# Mutating a minibinder against a DUF523 domain-containing protein

The target was a DUF523 domain-containing protein from Methanocella sp. CWC-04: MSSRLFSYLLENGVGIIQLPCPETTANGLIRWPMGRQQYDNTFYRKHCKEIMQPEIDLVEEFVSRHYQPVCFLAVEGSPNCGLSWGSHRTDRRGFEIIEVRELESACEVRSSGINVEILAEELRKRGIYIPFMEVPIKAPKDSDREASFFRELRHLLGDHRGDTVPLASGAAETS

We started from this 73-residue minibinder: MRKLFIWSDSIKIGDLPNALGRMILIMENGKWRLYLEVYIYDKKTKKIKKENYDILAKKVKDVFSSILLRIKN

Backbone model:
Amino acid sequence: MSSRLFSYLLENGVGIIQLPCPETTANGLIRWPMGRQQYDNTFYRKHCKEIMQPEIDLVEEFVSRHYQPVCFLAVEGSPNCGLSWGSHRTDRRGFEIIEVRELESACEVRSSGINVEILAEELRKRGIYIPFMEVPIKAPKDSDREASFFRELRHLLGDHRGDTVPLASGAAETS
Amino acid sequence: MRKLFIWSDSIKIGDLPNALGRMILIMENGKWRLYLEVYIYDKKTKKIKKENYDILAKKVKDVFSSILLRIKN
């Protein structure tokens, strides 16, 4: 998944800003895996808010230099950086590729990761509105989930290659 | 307009020893520019060291290859 996504972005000349990991910056590189409930506290939320401010400043600087932030990519299954299935709390779109099955199960957690929640709120406070999408890192190769993700990605980038070829327009004349 | 994606998770960047830093990778004027922060655990000192790289190349693979050489040396 990630290598295909990375290659696709690079082939289309799309830049990437990777944000710092809130878990590493709070707990270091050597840490136990923790669930959302363990991160859901005032201290950690303050940490996320603090580390995101310089990053949002950077996004604003890129916008002032005529870059277009197309979307924010969340990561499936992360207690901090996941966009929970059901897309209940994202302020835009990009959640339509999340499977309905998690909505039908125990519905235990249909919320975004802690850092995603903080980032979305801080962006909104600054009047920055971009779509959030979740990278389905657990999706099998050639699965419907993978295909749906790339289809949405292509639409966000305005990449309509393979959709339709106008029969009478310049496509036949220019080739 | 030049397009950007914002990514909140660690991107596994080839064989880099740690990918839990931050990356800014942009295409401008026919060249790729990479700003990379990497956290490296130094076993001798028992400390985490943050290293920063600023690389420019026509092909993005050459950017990452250059980083791997610098880290290993």

At the site, the binder's first strand ran between target strands around I17 and C71, hydrogen-bonding to both backbones. Its second strand paired with target I16 and Q18, beside the target helix carrying F6 and L10.

All structures and binding effects here came from a prediction model, with no laboratory measurement. Each design mutated the best binder so far, the template.

Design 1. We began with E28I, in the second strand, where the glutamate hydrogen-bonded to target Y67. I'd call it neutral for predicted binding, so the template stayed. Isoleucine only grazed Y67, suggesting that the hydrogen bond was dispensable.

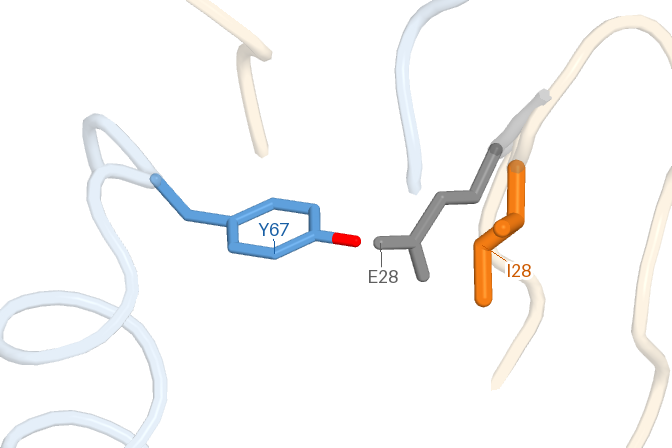
E28I beside target Y67, with the old side chain gray, the new one orange and target residues blue. Each close-up shows one of several predicted models, with close polar atoms joined by dashes; the description keeps to bonds found in a majority of the models.

Design 2. Next came F5Y+I24L. Binder F5, in the first strand, nestled among target L9, V14, V70, C71, L73, L153 and L157, while binder I24 touched target I17. After these mutations, the binder was predicted to bind far more loosely. The model found no reliable placement. Burying a hydroxyl in that greasy pocket could be costly, although I24L may have contributed.

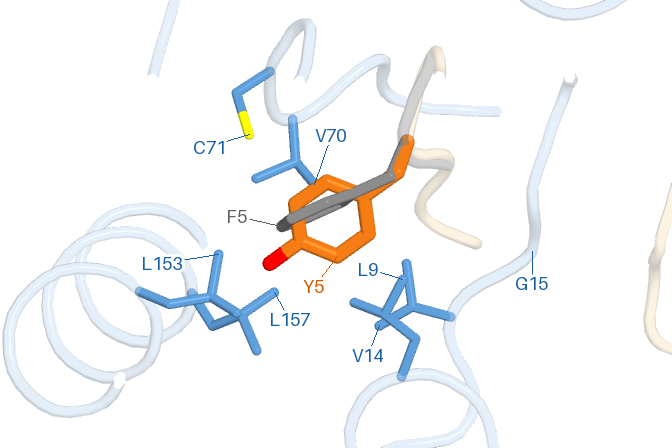
F5Y among target L9, V14, G15, V70, C71, L153 and L157.

Design 3. L25Y replaced a second-strand leucine that lay against target F6 and L10 and paired backbones with target I16. Binding was expected to fall sharply relative to the template. No dependable complex emerged; perhaps the long, polar-tipped ring fitted poorly where leucine had sat.

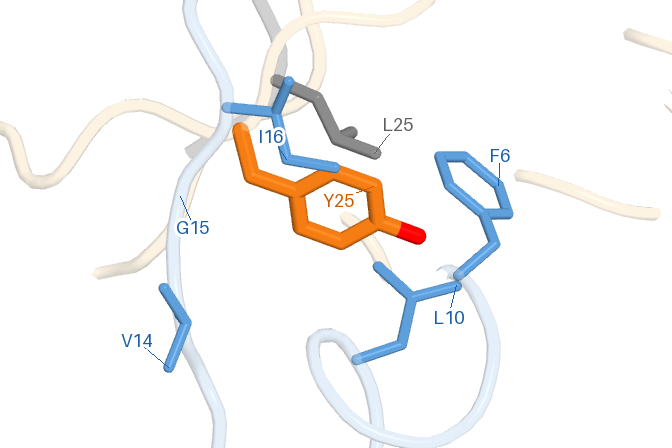
L25Y laid onto the earlier pose, with target F6, L10, V14, G15 and I16.

Design 4. L25D changed that same leucine against target F6 and L10. From what the model said, it greatly diminished predicted binding. The placement was again uncertain. Aspartate probably brought charge onto an oily surface, so this position seemed to care about both shape and polarity.

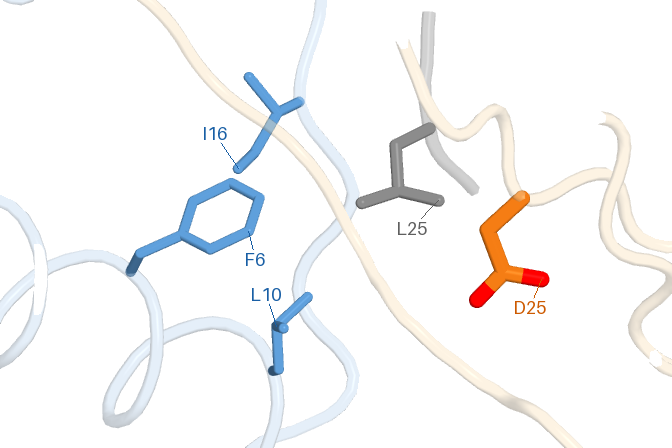
L25D laid onto the earlier pose, with target F6, L10 and I16.

Design 5. In S10G+A19I+V38L, the loop serine had brushed target Q18 and C21, and the other two residues had no lasting target contact. In simulations, this variant was predicted to bind more favorably, and it became the template. Binder G10 skimmed target V75, and a backbone hydrogen bond to target Q18 was lost at binder D9 and gained at M23. The loop may have settled differently, but no single mutation could take credit.

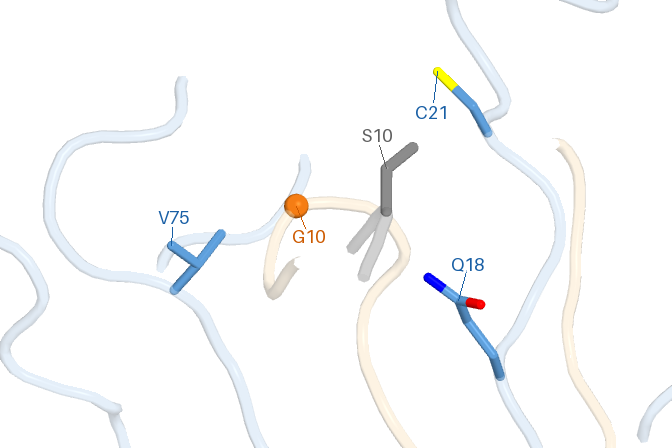
S10G near target Q18, C21 and V75.

Design 6. F5W returned to the phenylalanine enclosed by target L9, V70, L153 and their neighbors. I'd call it a heavy loser for predicted binding. Tryptophan kept the same partners and backbone bonds, so contacts alone didn't explain this. Like tyrosine, it is larger and more polar than phenylalanine, which the pocket may not tolerate.

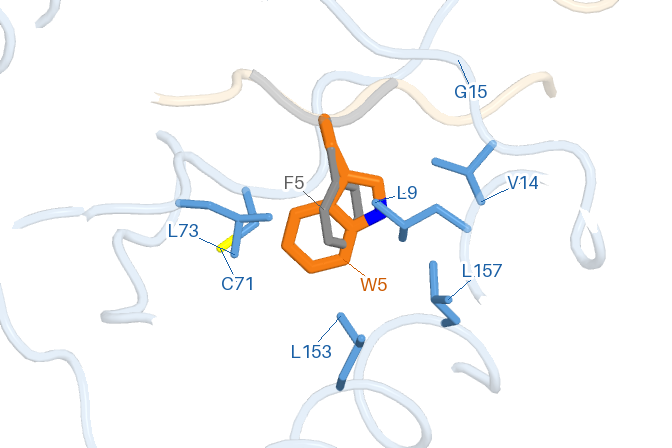
F5W among target L9, V14, G15, C71, L73, L153 and L157.

Design 7. S66E+I71L altered two binder helix residues, neither in steady contact with the target. Afterward the binder was predicted to bind tighter, and both were kept. The new residues also stayed clear, but binder V60 reached target E11 and binder V63 reached target F6. Glutamate and leucine both favor helices, so a steadier helix was one possible reason.

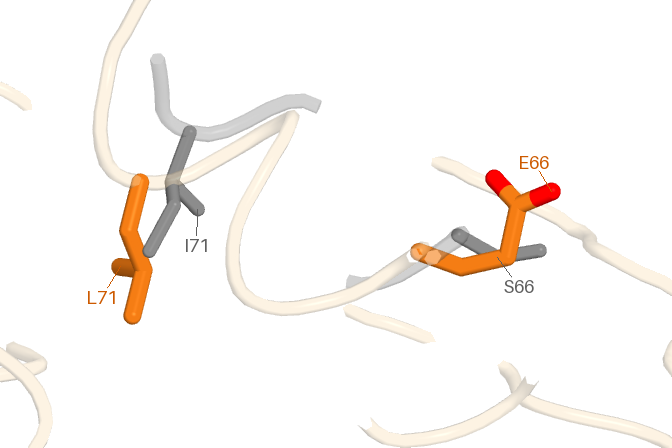
S66E+I71L, with no target residue near enough to draw.

Design 8. Then came I11G+L25W+I67V. The binder's loop residue I11 touched target L73, V75 and V135, its L25 touched target F6 and L10, and its helical I67 touched target F6. Binding was expected to decrease relative to the template. Tryptophan retained leucine's partners, but glycine only brushed target Q18 and valine lost F6. Either lost packing or tryptophan's bulk could have been responsible.

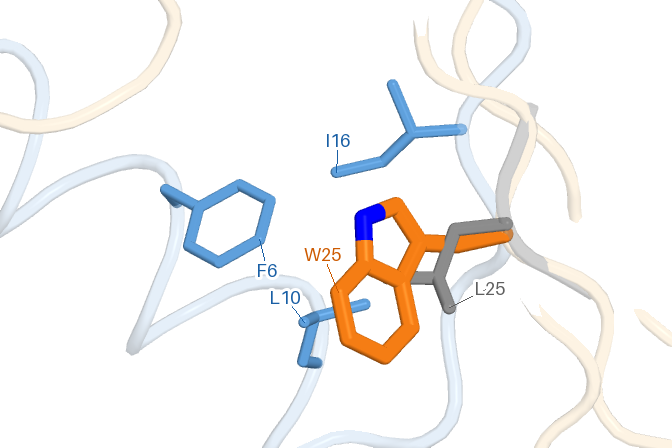
L25W against target F6, L10 and I16.

Design 9. L20P+L69G replaced a loop leucine that grazed target L29 and a helix leucine without steady target contact. According to the model, the pair likely diminished binding. Proline still grazed L29, but binder V60 and V63 lost their recently gained contacts. Glycine may have loosened the helix carrying them.

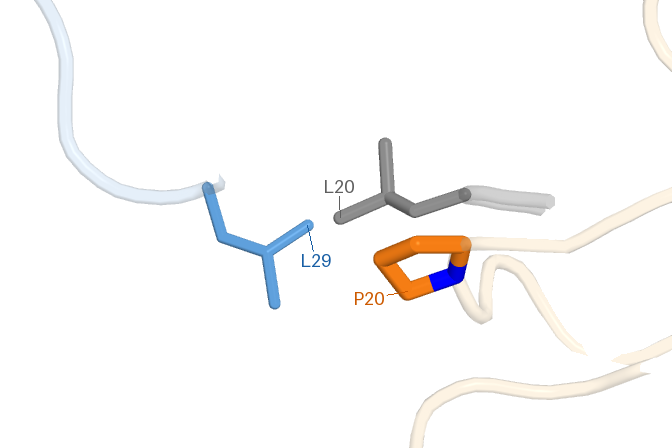
L20P beside target L29.

Design 10. I11G+L20P combined two loop mutations, where isoleucine touched target L73, V75 and V135 and leucine brushed target L29. The variant's computed binding was more favorable, and it became the template. Glycine made no lasting contact and proline stayed near L29, while binder S8 gained a hydrogen bond to target N115. The pair probably reshaped the loop. That cast suspicion on L25W or I67V in design 8, and on L69G in design 9.

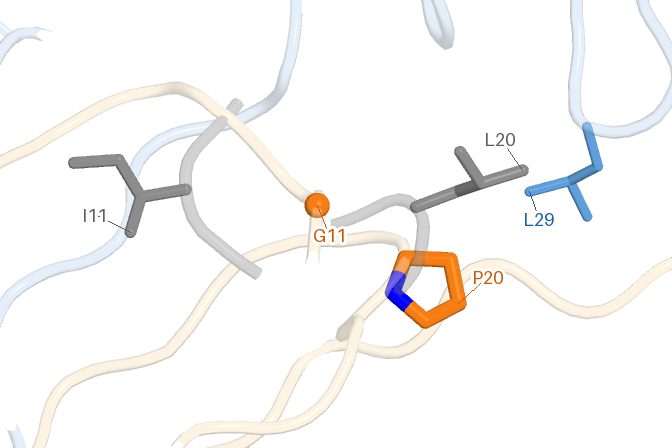
I11G+L20P near target L29, with the old binder laid onto the new pose.

Design 11. M1R changed the binder's first residue, which rested on target Y67 and Q68. I'd call it neutral for predicted binding, and it wasn't kept. Arginine merely brushed target H66, so the terminal packing apparently mattered little.

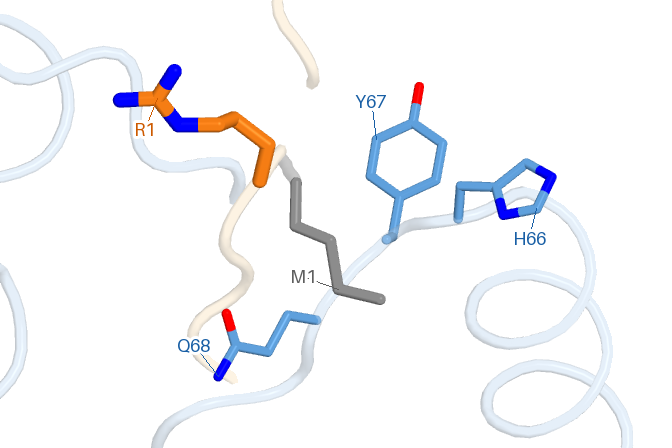
M1R near target H66, Y67 and Q68.

Design 12. L16M swapped a loop leucine lying against target F6. The binder was predicted to bind about as before, leaving the template unchanged. Methionine also met F6, plausibly because it is similarly sized and hydrophobic.

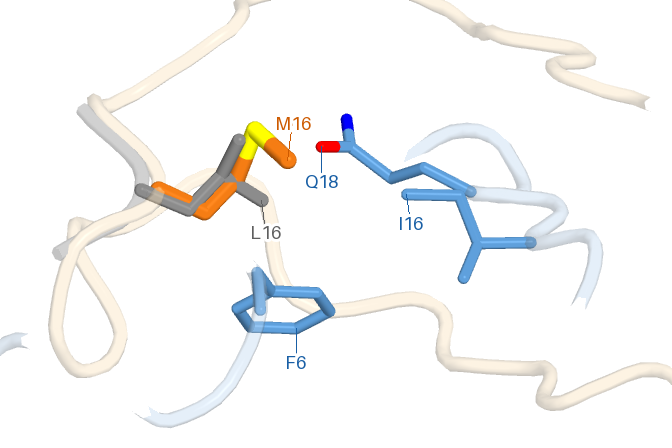
L16M with target F6, I16 and Q18.

Design 13. In I26V+F64H, the strand isoleucine had contacted target F62 and Y67, and the helix phenylalanine target F6 and S7. Binding was expected to drop below the template's. Valine kept both partners, while histidine kept only F6. Each offered less hydrophobic surface, so either might have caused the predicted drop.

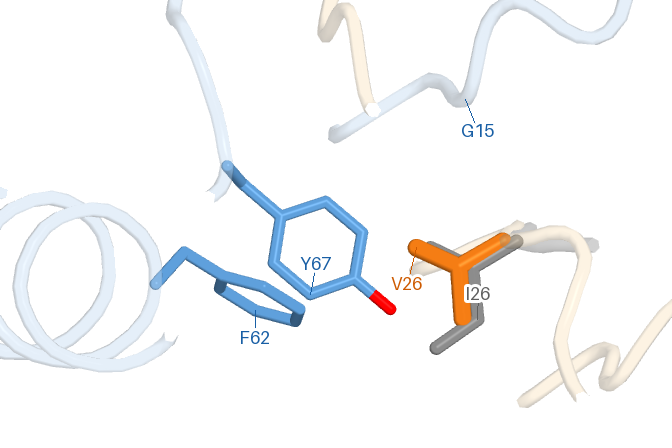
I26V with target G15, F62 and Y67.

Design 14. Next was D9L+M23I+L25I. Binder D9, in a loop, touched target V75 and C81; in the second strand, M23 touched target F6 and I16, and L25 touched target F6 and L10. The model predicted greatly diminished binding. The binder shifted, with L9 meeting target L19 and C81, I23 keeping only its backbone pairing, and I25 losing target L10. The isoleucines, branched close to the backbone, may have fitted poorly, though neither was tested alone.

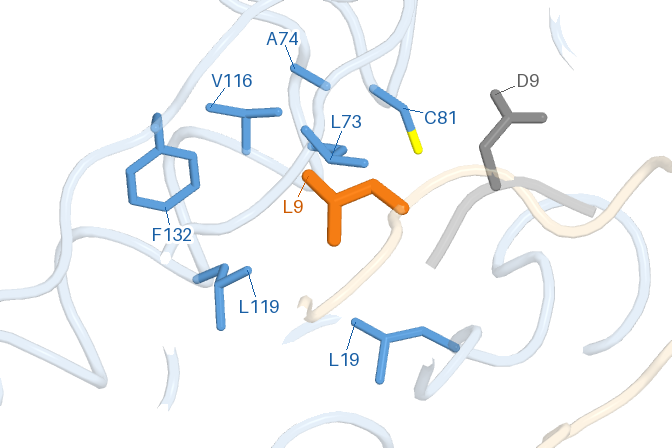
D9L with target L19, L73, A74, C81, V116, L119 and F132.

Design 15. D9Y changed only that aspartate beside target V75 and C81. In simulations of the complex, this variant was predicted to bind more favorably, so it became the template. Tyrosine kept those neighbors and added target S78 and I137. Its ring probably covered this largely nonpolar patch better than a short, charged side chain could.

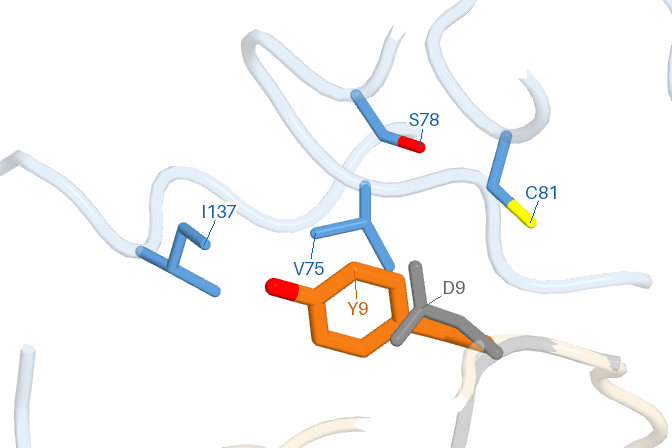
D9Y among target V75, S78, C81 and I137.

Design 16. In M1I+L4A, the methionine had touched target Y67 and Q68. The first-strand leucine had lain against target G15, F62 and Y67, pairing backbones with target Q68 and V70. I'd call the pair a loser for predicted binding. Isoleucine made no steady contact, alanine only bonded to the target's G15 backbone, and the strand appeared to slip. Since position 1 had tolerated arginine, losing the leucine seemed the likelier cause.

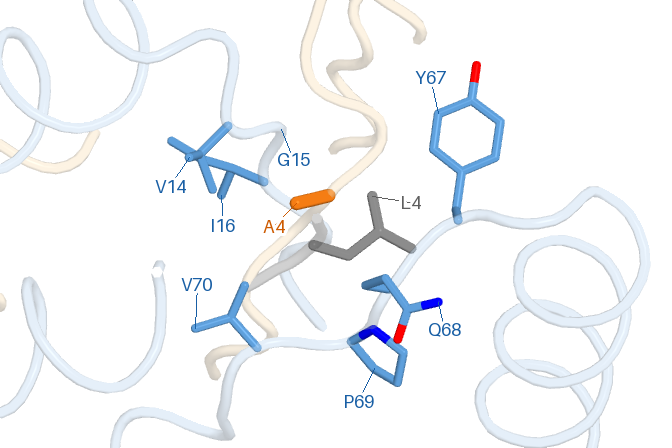
L4A with target V14, G15, I16, Y67, Q68, P69 and V70.

Design 17. Y39S+V60L replaced a third-strand tyrosine against target T24 and L29, and a helix valine against target L10. Afterward the binder was predicted to bind much more loosely. Serine lost both partners, while leucine still met L10. I suspected the missing ring, although crowding by leucine remained possible.

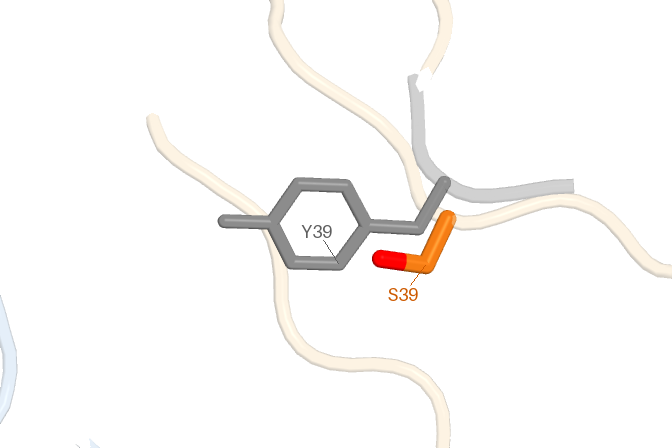
Y39S, with the old binder laid onto the new pose and no target residue close enough to draw.

Design 18. R2I+L4E+L25W touched the first two strands. Binder R2 hydrogen-bonded to target R65, Y67 and Q68, binder L4 lay against target F62 and Y67, and binder L25 against target F6 and L10. Binding was expected to fall far below the template's. The binder shifted: I2 touched target R161, E4 formed a salt bridge with it, and W25 kept leucine's partners. That bridge apparently couldn't compensate for a displaced first strand, though the mutations couldn't be separated.

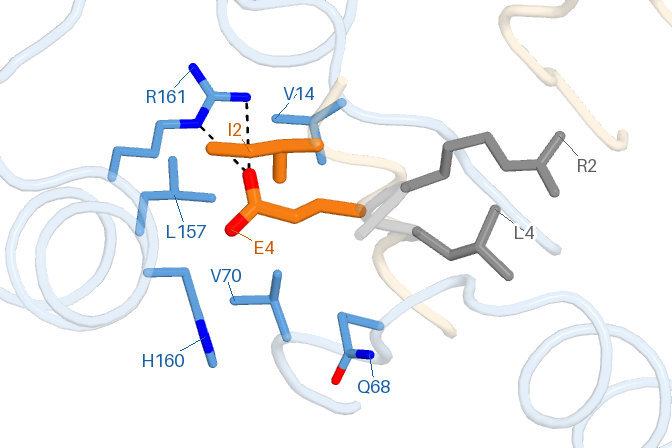
R2I+L4E with target V14, Q68, V70, L157, H160 and R161, the old binder laid onto the new pose.

The best binder was design 15, carrying D9Y+S10G+I11G+A19I+L20P+V38L+S66E+I71L. It had a confidently modelled interface and far better predicted binding than the start.

Its sequence was: MRKLFIWSYGGKIGDLPNIPGRMILIMENGKWRLYLELYIYDKKTKKIKKENYDILAKKVKDVFSEILLRLKN

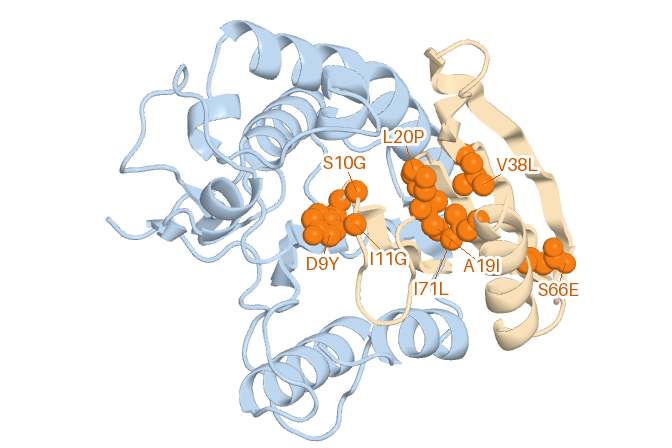
The final complex, with the target pale blue, the binder pale orange and side chains that differ from the start as orange spheres.

So what did this target want? The predictions favored a first binder strand paired with target backbones on both sides, with phenylalanine at 5 filling the hydrophobic pocket. They favored leucine at binder position 25 against target F6 and L10, and tyrosine at 9 over target V75 and I137. Evidence from combined mutations also supported keeping binder L4 against target F62 and Y67, Y39 against target L29, and a stable helix presenting hydrophobic side chains toward target F6 and L10. Glycines at binder positions 10 and 11 and proline at 20 were favored in combinations, while 1, 16 and 28 tolerated the changes tried.

The predictions argued against larger or more polar rings at binder position 5, aromatic or acidic residues at 25 and, less certainly, small or charged residues at 4 and glycine within the helix.